# Side-chain substitutions in a minibinder against a thioredoxin family protein

A site made mostly of loops poses a mixed chemical problem. Exposed backbone groups, nonpolar side chains and a few charges lie close together, and a binder must compensate for the water it displaces from the polar ones. The target here, a thioredoxin family protein from Actinomycetota, presents such a site to a helical minibinder of 92 residues.

Target sequence: MDQASDISKSVTLLYFDDCPNWAEAAGHLATLADEDPGLVVSHIQVNTSEEAVRVGFRGSPSFIVDVDGTGVDPFADADAPVGLSCRVYETPDGMAGSPTLEQLRAALALG

Starting binder sequence: NLLEEKTEKMVKLFKEDKKLYNKWKGEIIANLFLYEQGYIKVMIKNIKNVLEQMKEQGGKEIYELLKDEKIEEKDAEEFKEMFEAILEVGKQ

Backbone model:
């Protein structure tokens, strides 16, 4: 597989509707998809603790990036807890409910 | 009053176990973030969800300590104070 694999990249936004900051995350991903036609963005609501464990949901919002057929959360430590919860991110401007646009761009290896 | 005794136990558990602190500090910070934004109902629901996670993912002593408590919106300020105390000792 050559480097042209960057033609199509996939990210899934996992969210728990009660946590308030997933809309900002969705907006960032929409901006990135506008910039890169090869980026495929999906949204999946996580509704139960059992589902959260099954999909490795580490709080809302989460981002699962497809790396060679394997879904990876690029913002999580391997030991981070999974479950139906709210999540905060460290950003250059402090703690926030979503990564910045630039943090997402970097995590998706865009550009 | 009820959370006061449990707060001392909670703070001690996190102070004495850095692995426990590092694993759960993100969730503690998330609950403070919700409190500061005024999302009290969400904070309370998130606290209950995190306790359920602790049952199987480390922190069972905390789960056992709180599992029988009726955690409600009126308890939010007490949890906020407890979370602040936990973060203070974890920074040591």

All structures and changes in binding described here are computed predictions, not laboratory measurements. Each step is compared with the parent sequence, meaning the best design up to that point, and all substitutions are in the binder.

## 1. Q57E

Binder Gln57, in a loop, lies against target Val82 and hydrogen-bonds to its backbone. Q57E is predicted to impair binding severely, and the variant cannot be placed reliably on the target. Glutamate has nearly the shape of glutamine, so the likely cost is bringing a negative charge against a largely nonpolar stretch of loop.

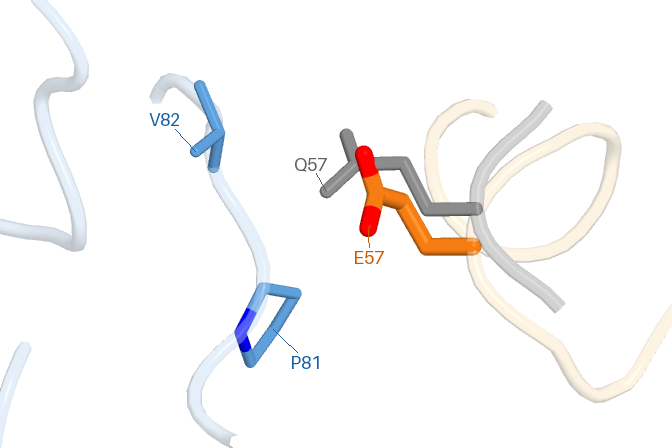
Q57E beside target Pro81 and Val82, with the old side chain in gray, the new one in orange and target residues in blue. Each close-up shows one of several predicted models, with close polar atoms joined by dashes; the discussion ignores those that don't recur across predictions.

## 2. Q53E

Q53E alters a glutamine in binder helix 3 that contacts target Val82 and Gly83. Predicted affinity is lower, and the arrangement of the complex becomes uncertain. Neither target residue offers a positive charge, so a carboxylate here probably loses hydration with little in return.

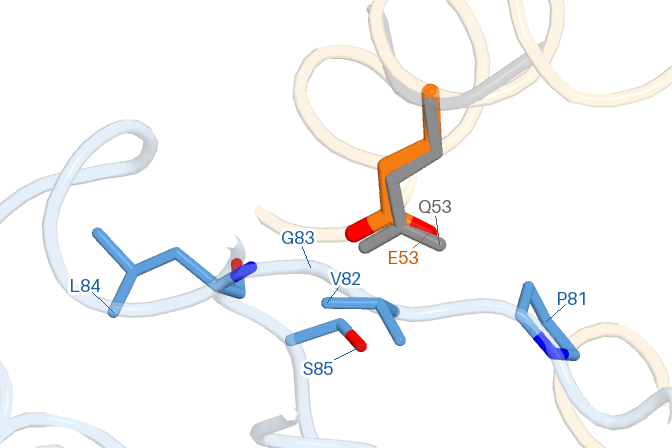
Q53E with the target segment from Pro81 to Ser85.

## 3. F33H and V42L

F33H replaces a helix 2 ring that rests on target Val88 and Ala96, while V42L enlarges a helix 3 residue that grazes target Asp18 and Cys86. The predicted effect is strongly negative, with no dependable model of the interface. Histidine may be too polar for its patch, or leucine may crowd its neighbors; the two effects cannot be separated.

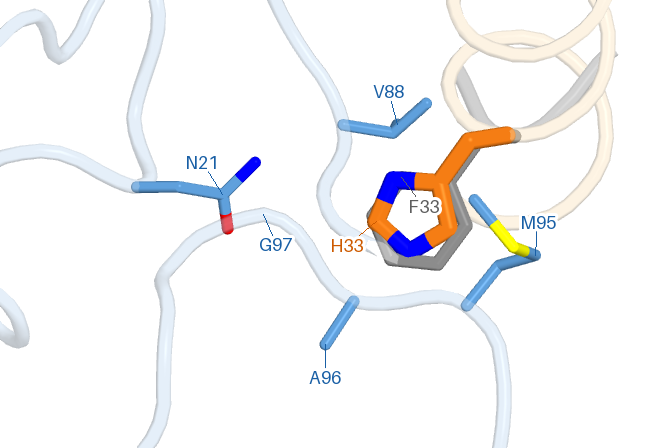
F33H among target Asn21, Val88, Met95, Ala96 and Gly97.

## 4. W24F and Q57E

W24F shrinks the helix 2 aromatic residue that meets target Pro81, and Q57E changes the hydrogen-bond partner of target Val82. Together they are predicted to diminish binding greatly, and the binder's position is unresolved. Q57E alone gives a large predicted loss in step 1, so this says little about phenylalanine at position 24.

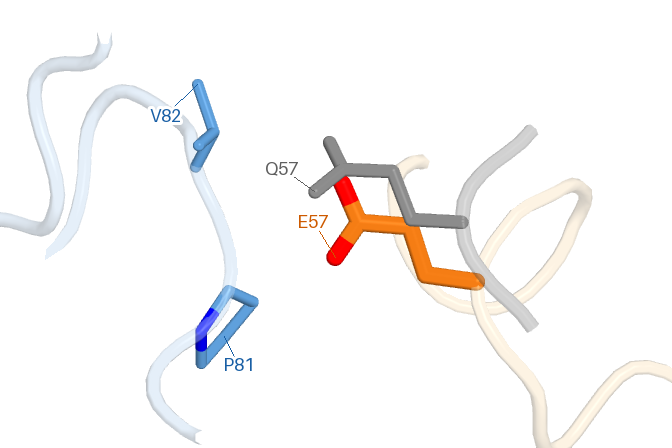
Q57E, one of the paired substitutions, near target Pro81 and Val82.

## 5. Q53V and Q57W

Q53V and Q57W replace both glutamines that contact target Val82, the first of which also touches Gly83. Predicted affinity is much lower, and no trustworthy contacts emerge. Valine is short and a modest helix former, while tryptophan is bulky and unlikely to reproduce the glutamine's hydrogen bond. Either could be responsible.

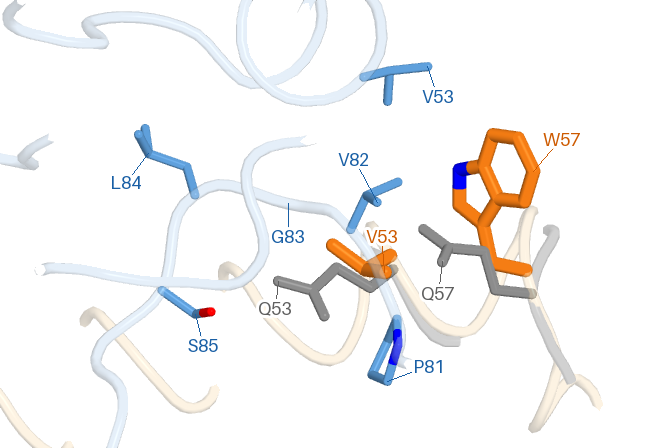
Q53V and Q57W laid onto the parent's pose, with the target's own Val53 and its Pro81 to Ser85 segment.

## 6. K9R

K9R exchanges one basic residue for another in helix 1, where Lys9 has no persistent contact with the target. Predicted binding is essentially unchanged, and the substitution is not kept. Arg9 likewise stays clear of the target, which probably explains the tolerance. Binder Phe33 gains a contact with target Gly97, without evident benefit.

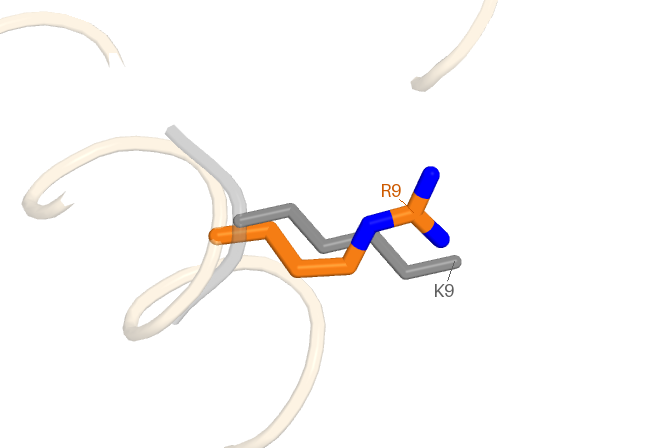
K9R, with no target residue near enough to be drawn.

## 7. Q53M

Q53M puts methionine in place of the helix 3 glutamine that lies against target Val82 and Gly83. The substitution is predicted to improve binding, and this variant becomes the parent sequence. Met53 keeps both contacts and also reaches target Pro81 and Ser85. Methionine resembles glutamine in length but is nonpolar, so it can plausibly settle along the loop without the cost of dehydrating an amide.

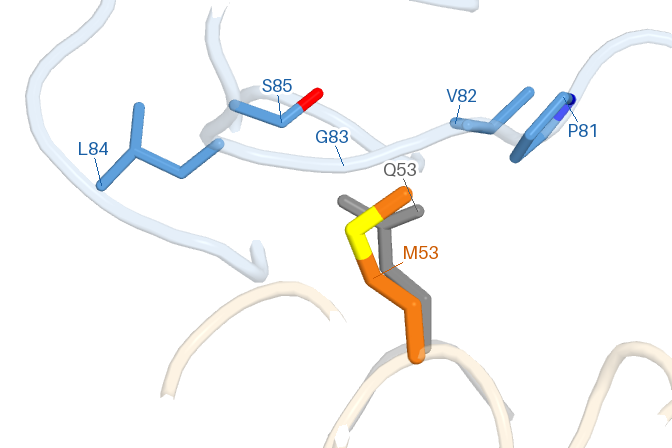
Q53M with target Pro81, Val82, Gly83, Leu84 and Ser85.

## 8. N46Q and M53E

N46Q lengthens a helix 3 residue that contacts target Ser85 and Cys86 and hydrogen-bonds to the Cys86 backbone. M53E replaces the methionine touching target Pro81, Val82, Gly83 and Ser85. The pair is predicted to impair binding sharply, leaving no well-defined complex. Glutamate at position 53 is already unfavorable in step 2, and the extra methylene at position 46 may also misalign the hydrogen bond.

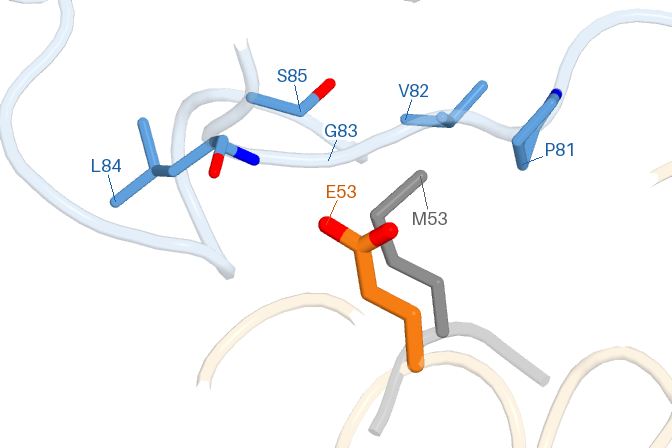
M53E alongside target Pro81 through Ser85.

## 9. F33W and Y39E

F33W enlarges the ring that, in the current parent, contacts target Met95 and Ala96. Y39E replaces a loop tyrosine lying against target Pro20. The predicted effect is negative.

Trp33 reaches target Asn21, Val88, Met95 and Gly97, whereas Glu39 only brushes Pro20. Binder Ala30 shifts from target Cys86 to Val88, and binder Lys45 leaves target Phe16. Aromatic rings stack well against proline, so losing the tyrosine may outweigh the tryptophan's wider reach, although the larger ring could itself disturb the fit.

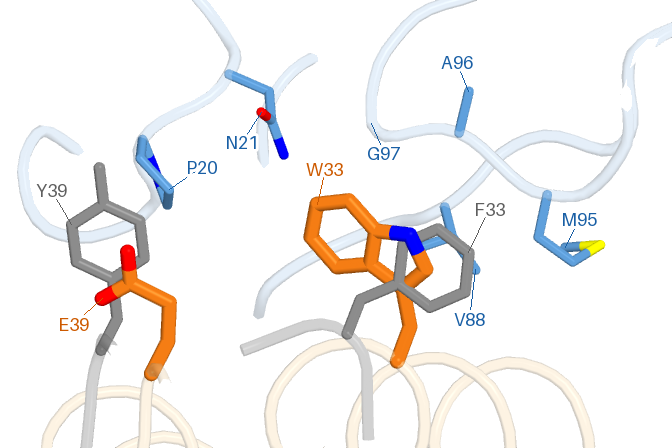
F33W and Y39E with target Pro20, Asn21, Val88 and Met95 to Gly97.

## 10. V42I and Q57E

V42I adds a carbon to a helix 3 residue now in contact with target Asp18, and Q57E alters the loop glutamine bonded to target Val82. Predicted affinity is far lower, and the binder has no reliable placement. Q57E could account for this alone, so the effect of Ile42 remains unknown.

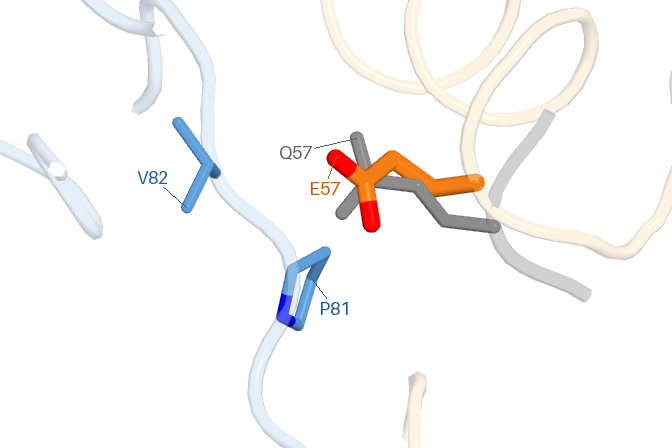
Q57E next to target Pro81 and Val82.

## 11. L34K

Binder Leu34, in helix 2, sits against target Pro20 and Cys86. L34K is predicted to diminish binding substantially. Lys34 retains Cys86 and forms a hydrogen bond to target Asn21, but loses Pro20, while binder Lys45 loses target Phe16. The new bond apparently cannot repay the lost packing and the cost of a charge in a nonpolar spot.

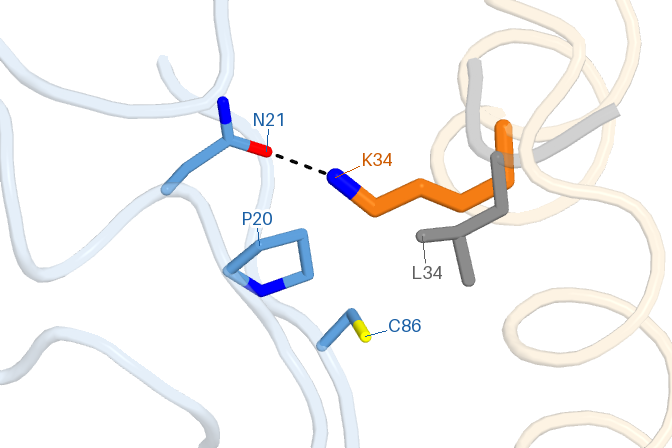
L34K with target Pro20, Asn21 and Cys86.

## 12. I29A and L34F

Both substitutions lie in helix 2: I29A trims a side chain touching target Val88 and Met95, and L34F enlarges the one against target Pro20 and Cys86. The predicted effect is neutral, and the parent sequence stands.

Phe34 keeps both of the leucine's partners, while Ala29 scarcely reaches Val88. Binder Ala30 moves from target Cys86 to Val88, binder Phe33 and Val42 gain target Gly97 and Pro20 respectively, and binder Lys45 loses target Phe16. Position 34 seems to accept another nonpolar residue, though opposing effects of the two substitutions could be cancelling.

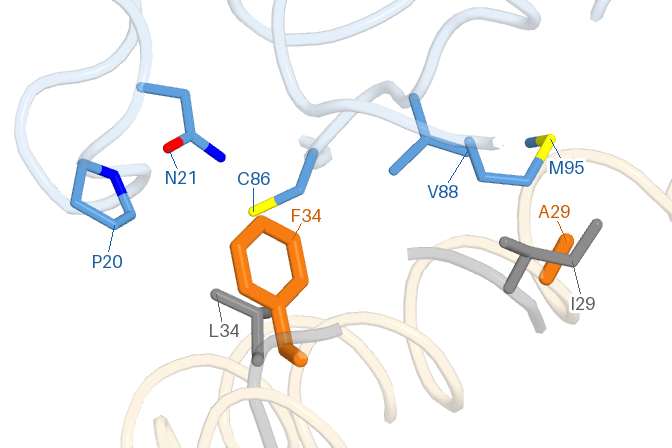
L34F and I29A with target Pro20, Asn21, Cys86, Val88 and Met95.

## 13. L34R

L34R puts arginine in place of the leucine contacting target Pro20 and Cys86. Predicted affinity drops steeply, and the modelled complex is too uncertain to assign contacts. Taken with lysine and phenylalanine, this suggests that charge, more than size, is what position 34 tolerates poorly.

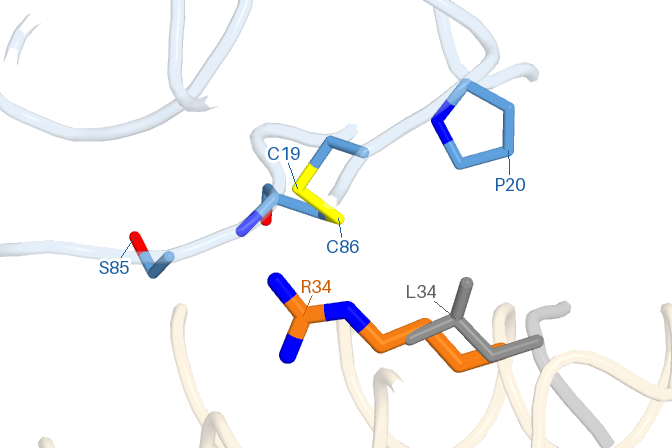
L34R near target Cys19, Pro20, Ser85 and Cys86.

## 14. W24F and Q57E

W24F and Q57E recur, now alongside Met53, changing residues that contact target Pro81 and Val82 respectively. The predicted effect is again strongly negative, with no settled binding geometry. Met53 evidently does not offset the pair, and the contribution of W24F is still not isolated.

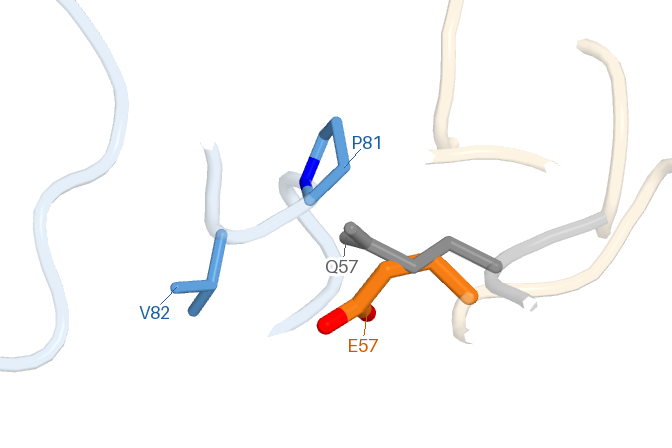
Q57E from this pair, with target Pro81 and Val82.

## 15. I29A and I86L

I29A shortens the helix 2 isoleucine that meets target Val88 and Met95. I86L changes a residue in binder helix 5 with no lasting target contact. The combination is predicted to boost binding, and both substitutions join Met53 in the parent sequence.

Ala29 only skims its former partners, and Leu86 remains off the interface. Binder Ala30 trades target Cys86 for Arg87 and Val88, and binder Phe33 gains target Gly97. Binder Lys23 loses its hydrogen bond to the target Asp79 backbone, and binder Lys45 loses target Phe16. A smaller residue 29 may let helix 2 seat more closely, while leucine may favor the binder's own fold. Neither can be credited alone, particularly as I29A with L34F brings no predicted gain.

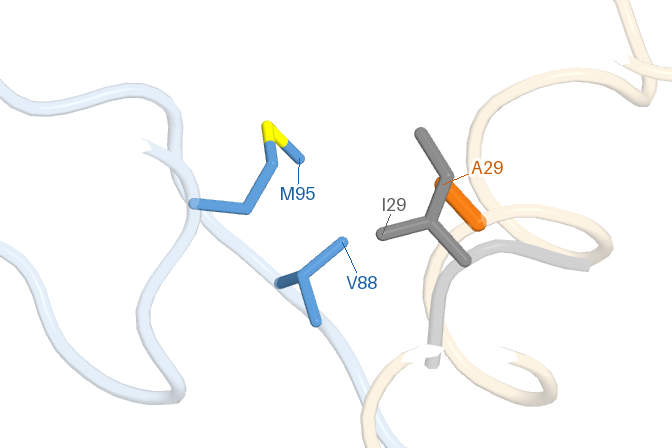
I29A beside target Val88 and Met95.

## 16. Q57E

Q57E is now made alone in the updated parent, where Gln57 still contacts target Val82 and bonds to its backbone. It is predicted to impair binding, though less severely than in step 1. Glu57 keeps both interactions and adds target Pro81, which binder Glu27 also now touches. These contacts do not explain the loss; the cost of partly burying a carboxylate is a plausible cause.

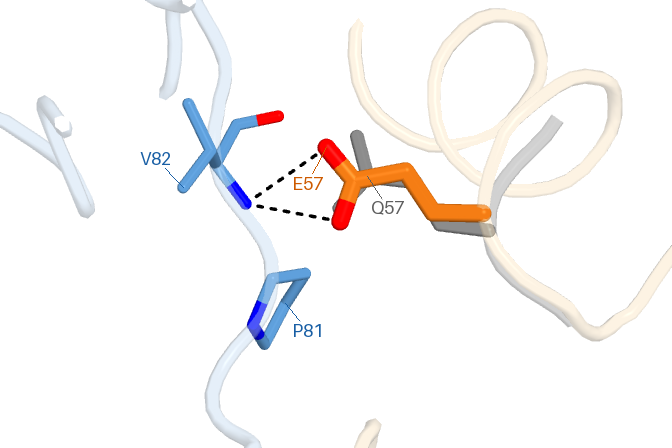
Q57E and the neighboring target residues Pro81 and Val82.

## 17. Y39R and V50I

Y39R replaces the loop tyrosine on target Pro20, and V50I enlarges a helix 3 residue in marginal contact with target Ser85. Predicted affinity is lower. Arg39 still meets Pro20, Ile50 stays marginal, and binder Lys23 regains its bond to the target Asp79 backbone, so the contacts offer no clear explanation. As in step 9, removal of the aromatic ring may matter, but a second substitution again clouds the inference.

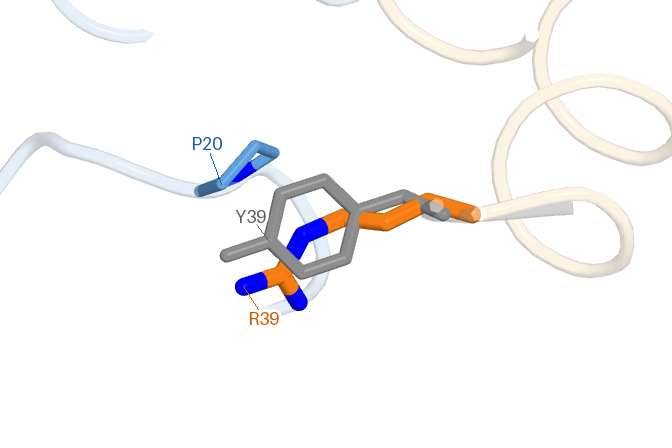
Y39R with target Pro20.

## 18. F79Y

F79Y adds a hydroxyl to binder Phe79, a helix 5 residue without sustained target contact. Predicted binding stays about the same, and the substitution is not carried forward. Tyr79 does not engage the target either, and the fold presumably accommodates the small addition.

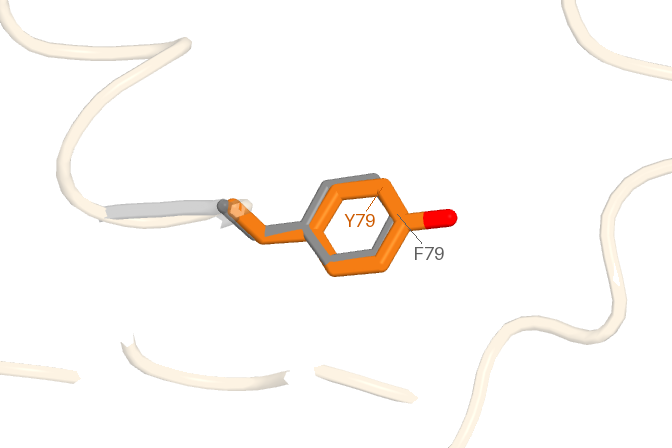
F79Y, with no target residue within drawing range.

## The final design and what the predictions favor

The best design is that of step 15, which carries I29A, Q53M and I86L. Its predicted binding is far better than that of the starting design, and its interface is modelled with confidence.

Final binder sequence: NLLEEKTEKMVKLFKEDKKLYNKWKGEIAANLFLYEQGYIKVMIKNIKNVLEMMKEQGGKEIYELLKDEKIEEKDAEEFKEMFEALLEVGKQ

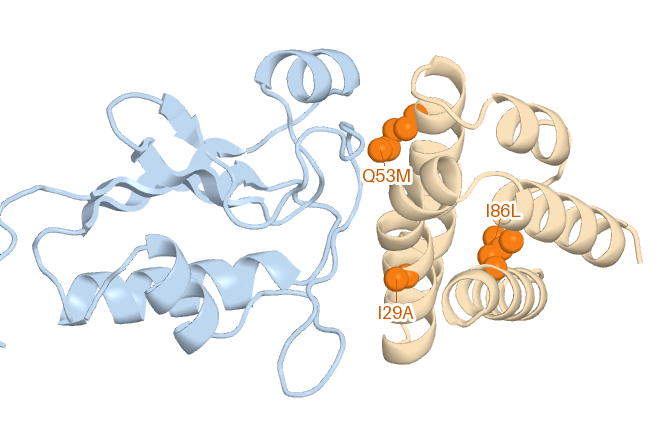
The whole final complex, with the target in pale blue, the binder in pale orange and side chains that differ from the start as orange spheres.

The predictions favor nonpolar side chains laid over the target's loops. Binder position 53 does best with a long, flexible, uncharged residue, methionine, spanning target Pro81, Val82, Gly83 and Ser85. Position 34 favors leucine, or possibly phenylalanine, against target Pro20 and Cys86. Aromatic binder residues complete the cover, with Trp24 on target Pro81, Tyr39 on Pro20, and Phe33 on Val88 and Met95 to Gly97, although each is varied only together with another position. Alanine at 29, accompanied by Leu86, is favored beside the Ala30 contact with target Arg87 and Val88.

The target's exposed backbone is met by neutral amides: binder Asn46, Asn49 and Gln57 bond to target Cys86, Leu84 and Val82 respectively. Binder Glu27 adds a hydrogen bond to target Ser85, so charge is not excluded everywhere. The predictions do, however, disfavor glutamate at positions 53 and 57 and lysine or arginine at position 34, even where the charged residue keeps or gains a hydrogen bond. More tentatively, they also argue against a charged replacement for Tyr39.